# Design review: a minibinder for DNA polymerase III subunit chi

The target was the chi subunit of DNA polymerase III from Gammaproteobacteria, part of the bacterial replication machinery.

Target sequence: MTHIDFYILSDDASTARWHFVCRLIDKVTRLGHRVLVTLDDPAEAEHLDELLWTFKPESFIPHTRLPSDTQEQVEITTDLHSEIPLHNHHNVLINLSRVVPTYFSRFERLSEVVIQQPEILKNTREHYSFYRERGYPIQHRNV

Starting binder, 63 residues: NSKSEKYLKRYMKLFLNFDKVLEKQLEELAEEGASEEQLEEFEEAQRAYKDRRMAELLEKANA

Backbone model:
């Protein structure tokens, strides 16, 4: 059953959210897990792609944007409704979209990253209710 | 053009820096308690990624 993590930052800056996402990806990949990152639009996907190249000069995180001819440890997509093939049992989903991806329950863990922006807080409450109503285990972390 | 320059810059970053970065990553993982098997698996995966990504970046830079 998918475990839901809410990482709650006290910061309201989008740059703080992006930086935390990159650190989370780095940590999760170093533990040997595969990561799918879900986003709303292609500009966000390009932004995360660039950040993963640059946020830590001493790191090369294996990543690609979907669709791709190769499978990488970190995959970035804006497709929230298509079925995504699962390649291993240690899959992590990081959802940065306003919509809970329809395929989320195929993942072992789902992480939401929350900053103090009104729209994100509203979406977070909606996603929390969605998971809670369906009985998913939820953990909150203030980071 | 600017897209080709971006892809070549990423290609050169991997080409020039990968081995030094990998060595540091392996040292950090060993300090964190990774087993010898875990270190070997990490290195193997990272080298495979380097090869795939360098080929892709060069193709995109020349497209």
């Amino acid at each position: 059953m998918t475990h839901i993590d809410f990482y709650i930052l006290s910061d309201d800056a989008s740059t703080a959210r992006w930086h935390f996402v990159c650190r989370l990806i780095d940590k999760v990949t170093r533990l040997g897990h595969r990561v799918l990152v879900t986003l709303d639009d292609p500009a966000e996907a390009e932004h995360l792609d660039e950040l993963l190249w640059t946020f830590k000069p001493e790191s090369f995180i294996p990543h690609t944007r979907l669709p791709s001819d190769t499978q990488e440890q970190v995959e970035i997509t804006t497709d929230l409704h298509s079925e995504i093939p699962l390649h291993n049992h240690h899959n992590v989903l990081i959802n940065l979209s306003r919509v809970v991806p329809t395929y989320f329950s195929r993942f072992e863990r789902l992480s939401e990253v929350v900053i103090q922006q009104p729209e994100i807080l509203k979406n977070t409450r909606e996603h929390y209710s969605f998971y809670r109503e369906r009985g998913y285990p939820i953990q909150h972390r203030n980071v | 053009n600017s897209k080709s320059e971006k892809y070549l810059k990423r290609y050169m970053k991997l080409f020039l820096n990968f081995d030094k970065v990998l060595e540091k990553q392996l040292e950090e993982l060993a300090e964190e308690g990774a087993s010898e098997e875990q270190l070997e698996e990490f290195e193997e995966a990272q080298r495979a990624y380097k090869d795939r990504r360098m080929a892709e970046l060069l193709e995109k830079a020349n497209a």

The site on the target centered on two aromatic residues, Trp53 in a helix and Phe60 in a loop. Around them lay Pro62, Arg30 and an acidic rim of Glu46, Asp49, Glu50, Glu58 and Glu72. The binder met this surface with two helices. Every structure and binding outcome here was computed rather than measured.

## 1. K13L + F18Y

For the binder carrying K13L + F18Y, predicted association was disfavored relative to the starting design, the initial running best. In binder helix 1, Lys13 had hydrogen-bonded to the backbone of target Trp53, and both Lys13 and Phe18 had rested against target Phe60. The mutant could not be placed reliably, and neither swap could be blamed alone.

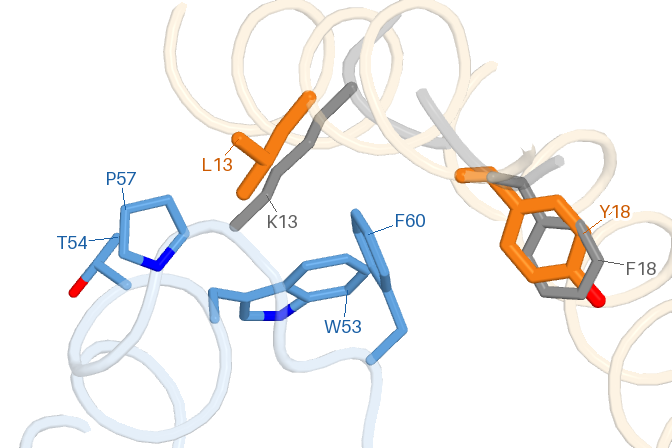
K13L + F18Y near target Trp53 and Phe60, with old side chains gray, new ones orange and target residues blue. The close-ups each come from a single predicted structure, whose polar contacts are dashed; the description keeps to bonds found in a majority of the models.

## 2. V21D

V21D, placed in the running best, seemed unfavorable to modelled binding. Binder Val21, in helix 1, had lain against target Glu58, Ser59 and Phe60. No dependable pose emerged, but a carboxylate would plausibly be ill suited beside an aromatic ring and another acid.

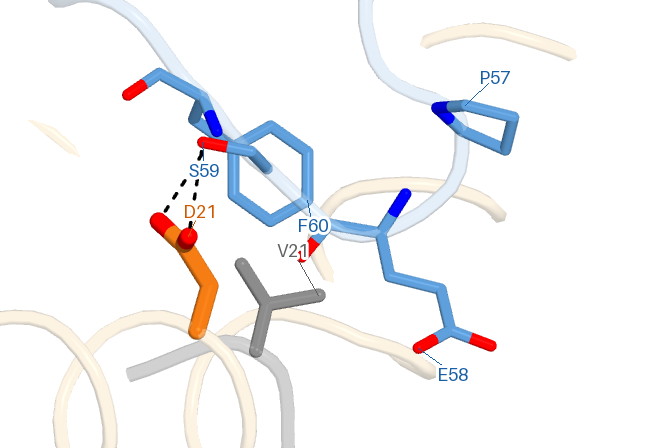
V21D beside target Glu58, Ser59 and Phe60.

## 3. L14G

With L14G, predicted binding went down. Binder Leu14, in helix 1, had spanned target Trp53 and Phe60. The mutant's pose was uncertain, though glycine offers no side chain to cover those rings and also tends to destabilize helices.

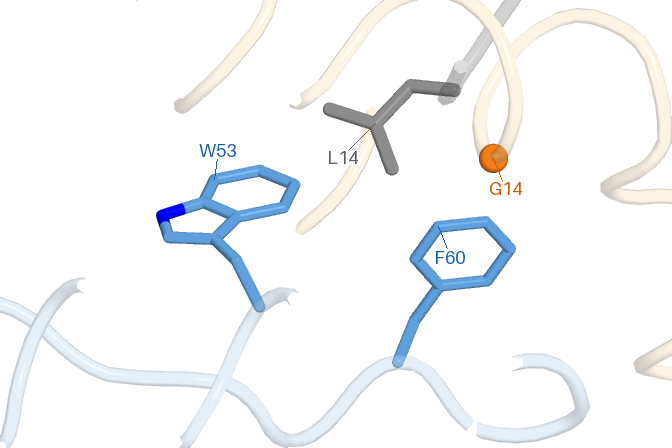
L14G laid onto the earlier design's pose, with target Trp53 and Phe60.

## 4. L57F

With L57F in place, the binder roughly matched the running best in predicted binding. Leu57, in binder helix 2, had touched target Trp53. Without a trustworthy pose, the phenylalanine's role remained unclear, and the swap was not kept.

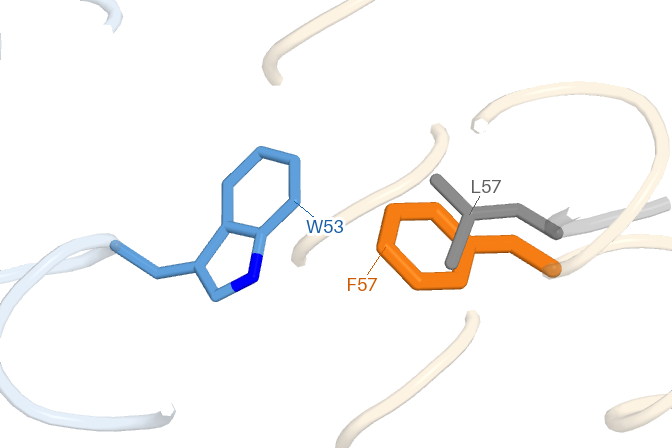
L57F near target Trp53.

## 5. Q46I

With the binder carrying Q46I, its computed affinity held about steady. Gln46, in binder helix 2, had hydrogen-bonded to the backbone of target Phe60 and leaned on target Pro62. Isoleucine kept the proline contact but could not form the bond, and binder Asn17 lost touch with Phe60. Those contacts appeared dispensable here, or their loss was offset. The starting design remained the running best.

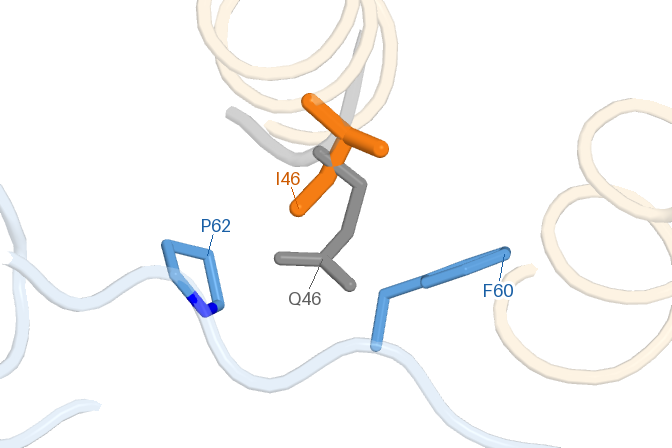
Q46I beside target Phe60 and Pro62.

## 6. R53K

The R53K mutant's predicted grip on the target was far tighter than before. Binder Arg53, in helix 2, had formed a salt bridge with target Asp49 and lain against target Trp53. Lysine kept the tryptophan contact and exchanged the bridge for a hydrogen bond to the backbone of target His63. Since the charge was unchanged, the gain probably reflected a better fit for the compact amine. R53K was carried forward.

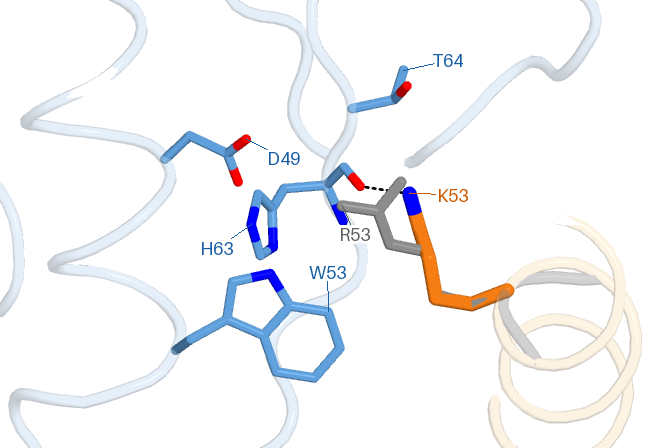
R53K among target Asp49, Trp53, His63 and Thr64.

## 7. Q25R + L57F

For the binder carrying Q25R + L57F, modelled association was strongly disfavored relative to the running best. Binder Gln25, in helix 1, had lacked a stable partner, whereas arginine hydrogen-bonded to the backbone of target Phe60. Binder Gln46 lost its own bond there, position 57 left target Trp53, and binder Lys53 released target His63. This mutant alone could not apportion the damage between the swaps.

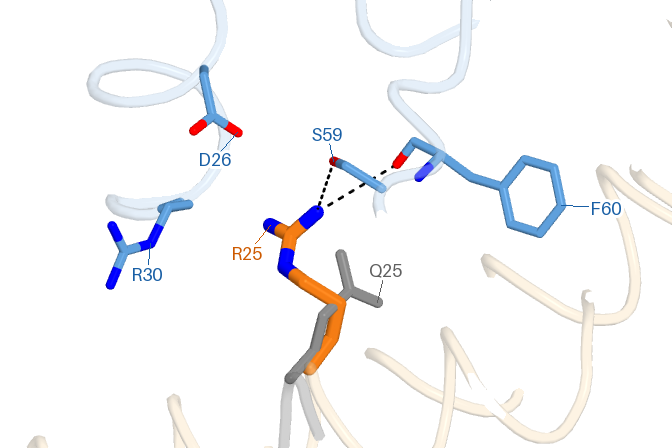
Q25R among target Asp26, Arg30, Ser59 and Phe60.

## 8. L57F

L57F alone, placed in the running best, seemed highly unfavorable to predicted binding. Phenylalanine again failed to hold target Trp53, and binder Lys53 lost its bond to target His63. New bonds from binder Lys13 to the target backbone at Lys56 and Ser59 did not compensate. The swap had been neutral alongside binder Arg53, suggesting that the bulky ring disturbed the arrangement lysine had introduced.

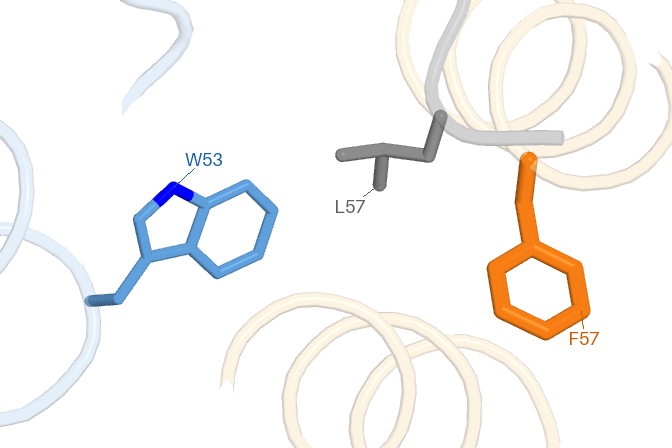
L57F with target Trp53.

## 9. R10Q + K13L

With R10Q + K13L, computed binding stayed roughly put. In binder helix 1, Gln10 kept the arginine's contact with target Trp53 but lost its salt bridges to target Asp49 and Glu50. Binder Leu13 gave up the lysine's backbone bond and only grazed target Trp53 and Phe60. Binder Lys6 picked up a bridge to Glu50, perhaps offsetting the losses. Neither swap was kept.

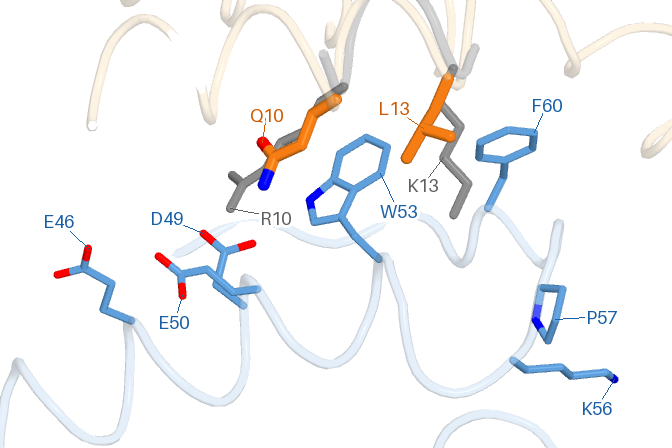
R10Q + K13L near target Asp49, Glu50, Trp53 and Phe60.

## 10. V21D

With V21D in place, the binder fell far short of the running best in predicted binding. Valine had covered target Glu58 and Phe60; aspartate touched both and Ser59 too, while binder Gln46 lost its bond to the Phe60 backbone. The position stayed in contact, so the likely cost was partly burying a charge next to an acid.

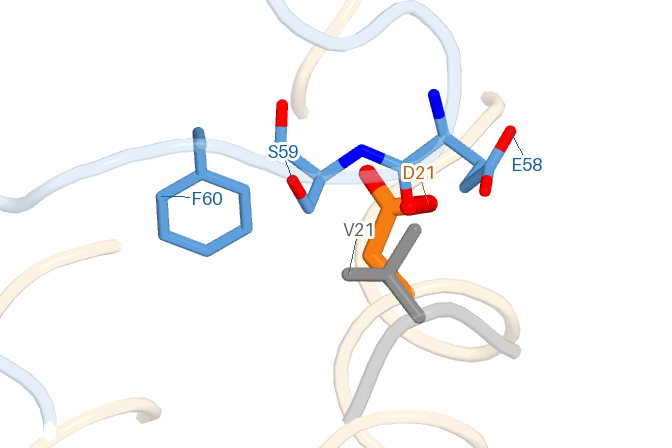
V21D against target Glu58, Ser59 and Phe60.

## 11. K24F + L57F

When the binder carried K24F + L57F, its expected affinity fell sharply. Lys24, in binder helix 1, had only brushed target Glu58, and phenylalanine settled against it. Among other shifts, binder position 57 again lost target Trp53, and binder Lys53 lost target His63. L57F had been very costly alone, so the effect of K24F remained unknown.

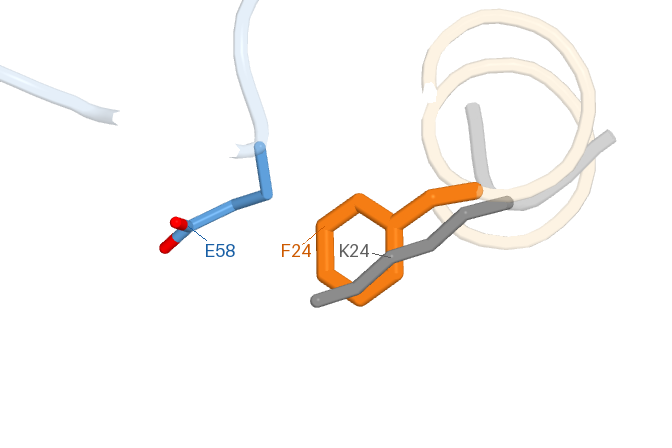
K24F beside target Glu58.

## 12. L57M

The L57M mutant's modelled grip was looser than before. Methionine scarcely reached target Trp53. Binder Glu32 lost its bridge to target Arg30, and binder Gln46 its bond to target Phe60, although binder Lys13 gained bonds to the target backbone. Branched leucine apparently fitted the tryptophan better than a flexible chain did.

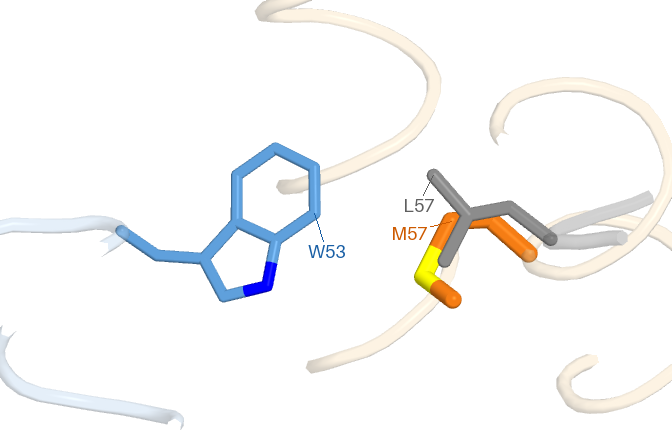
L57M near target Trp53.

## 13. L22I

For the binder carrying L22I, predicted association was heavily disfavored relative to the running best. Neither side chain at this helix 1 position made lasting target contact, yet binder Gln46 lost its bond to target Phe60. That hardly explained so large a drop; a beta-branched residue may have disturbed the binder's own packing.

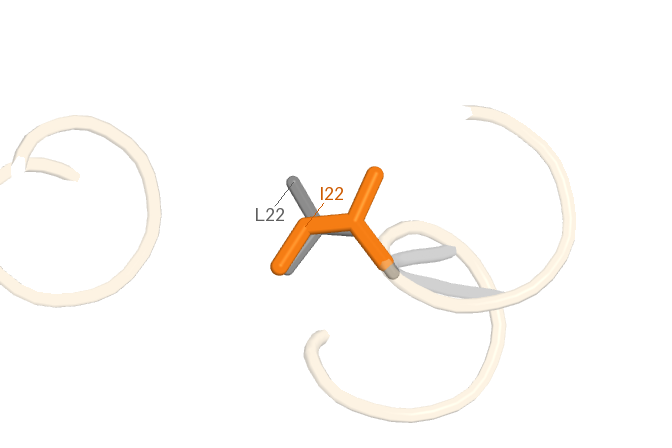
L22I, with no target residue near enough to be drawn.

## 14. L29F

L29F, placed in the running best, seemed favorable to computed binding. Both leucine and phenylalanine, in binder helix 1, only skimmed target Arg30, so the contacts did not explain the gain. L29F joined R53K in the running best.

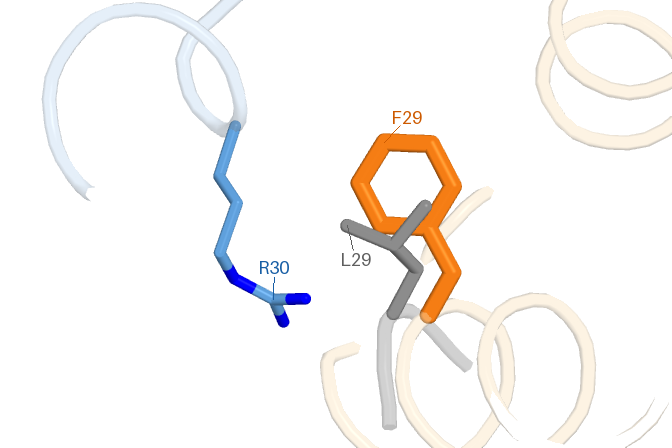
L29F near target Arg30.

## 15. K13Q + Q25R

With K13Q + Q25R, predicted binding went up. Binder Gln13 stayed on target Phe60 and traded the lysine's bond to the Trp53 backbone for one to target Glu58, which binder Asn17 also engaged. Binder Gln25 had only grazed target Ser59; arginine lay against it, bonded to its backbone and bridged to target Asp26, despite the nearby positive charge of target Arg30. Binder Lys6 added a bridge to target Glu50. The wider polar network plausibly helped, though neither swap was isolated. Both were carried forward.

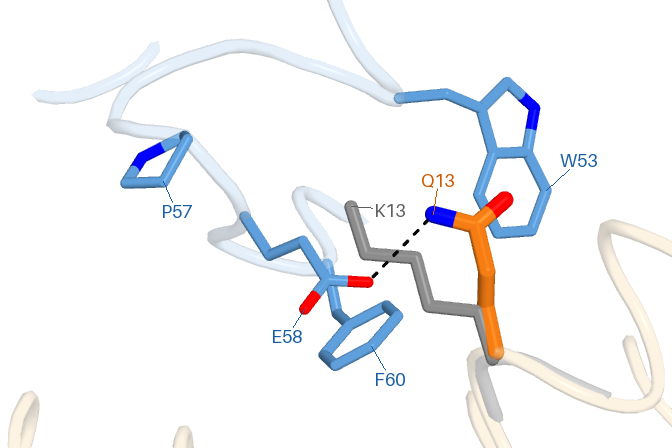
K13Q among target Trp53, Pro57, Glu58 and Phe60.

## 16. V21D

With V21D in place, the binder greatly underperformed the new running best in modelled binding. Aspartate kept the valine's contacts with target Ser59 and Phe60, bridged to target Arg30 and bonded to the Phe60 backbone. However, binder Gln13 and Asn17 lost their bonds to target Glu58, and those of binder Arg25 rearranged. Even a salt bridge apparently could not repay placing a charge here.

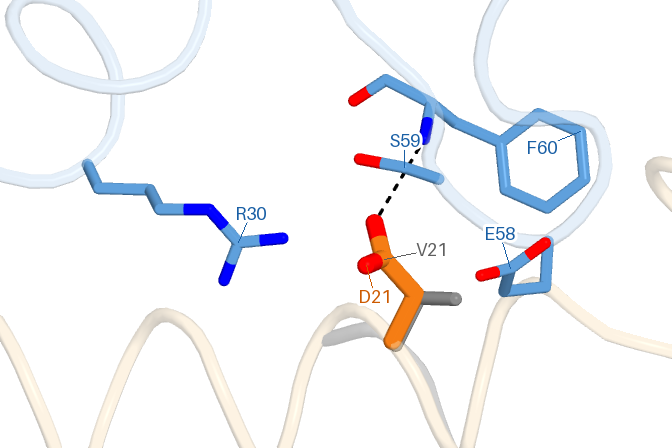
V21D with target Arg30, Glu58, Ser59 and Phe60, the old binder laid onto the new pose.

## 17. Q13H

When the binder carried Q13H, its predicted affinity fell steeply. Histidine stayed on target Phe60 but lost the glutamine's bond to target Glu58. Binder Asn17 also left Glu58, and binder Arg25 lost its bridge to target Asp26, suggesting that these polar contacts depended on one another. Glutamine was retained.

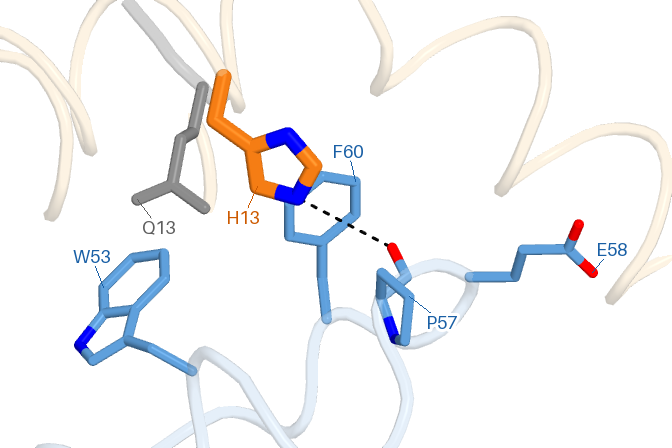
Q13H among target Trp53, Pro57, Glu58 and Phe60.

## The final design and what the target favored

The overall best was mutant 15, carrying K13Q + Q25R + L29F + R53K. It was predicted to bind far better than the start, with a confidently modelled interface.

Final sequence: NSKSEKYLKRYMQLFLNFDKVLEKRLEEFAEEGASEEQLEEFEEAQRAYKDRKMAELLEKANA

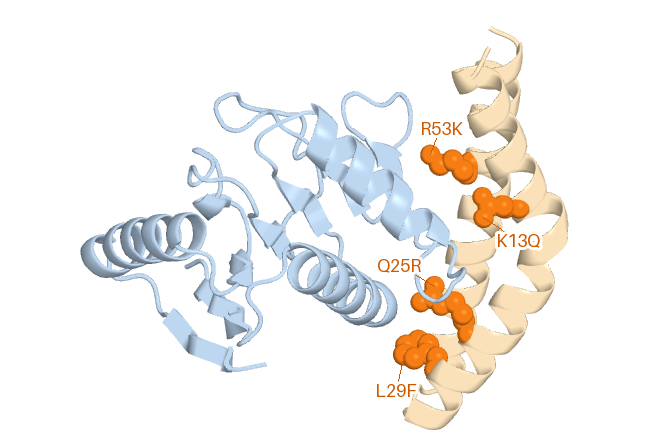
The whole final complex, with the target pale blue, the binder pale orange and side chains that differ from the start as orange spheres.

The predictions favored nonpolar cover for the target's two aromatics: binder Leu14 across both, Phe18 and Val21 on Phe60, and Leu57 on Trp53. Binder Gln46 and Tyr49 covered the adjoining target Pro62.

Around that core, they favored well-placed hydrogen-bond donors. On the binder, these were lysine over arginine at 53, reaching the target His63 backbone, and Gln13 together with Arg25, engaging target Glu58, Ser59 and Asp26. Phenylalanine was preferred to leucine at binder position 29, near target Arg30. Q46I and R10Q + K13L were tolerated where tried.

The predictions argued against glycine at binder position 14, aspartate at 21 in every background tested, isoleucine at 22 and histidine in place of Gln13. Once Lys53 was present, they also favored keeping leucine at 57 and avoiding methionine or phenylalanine there.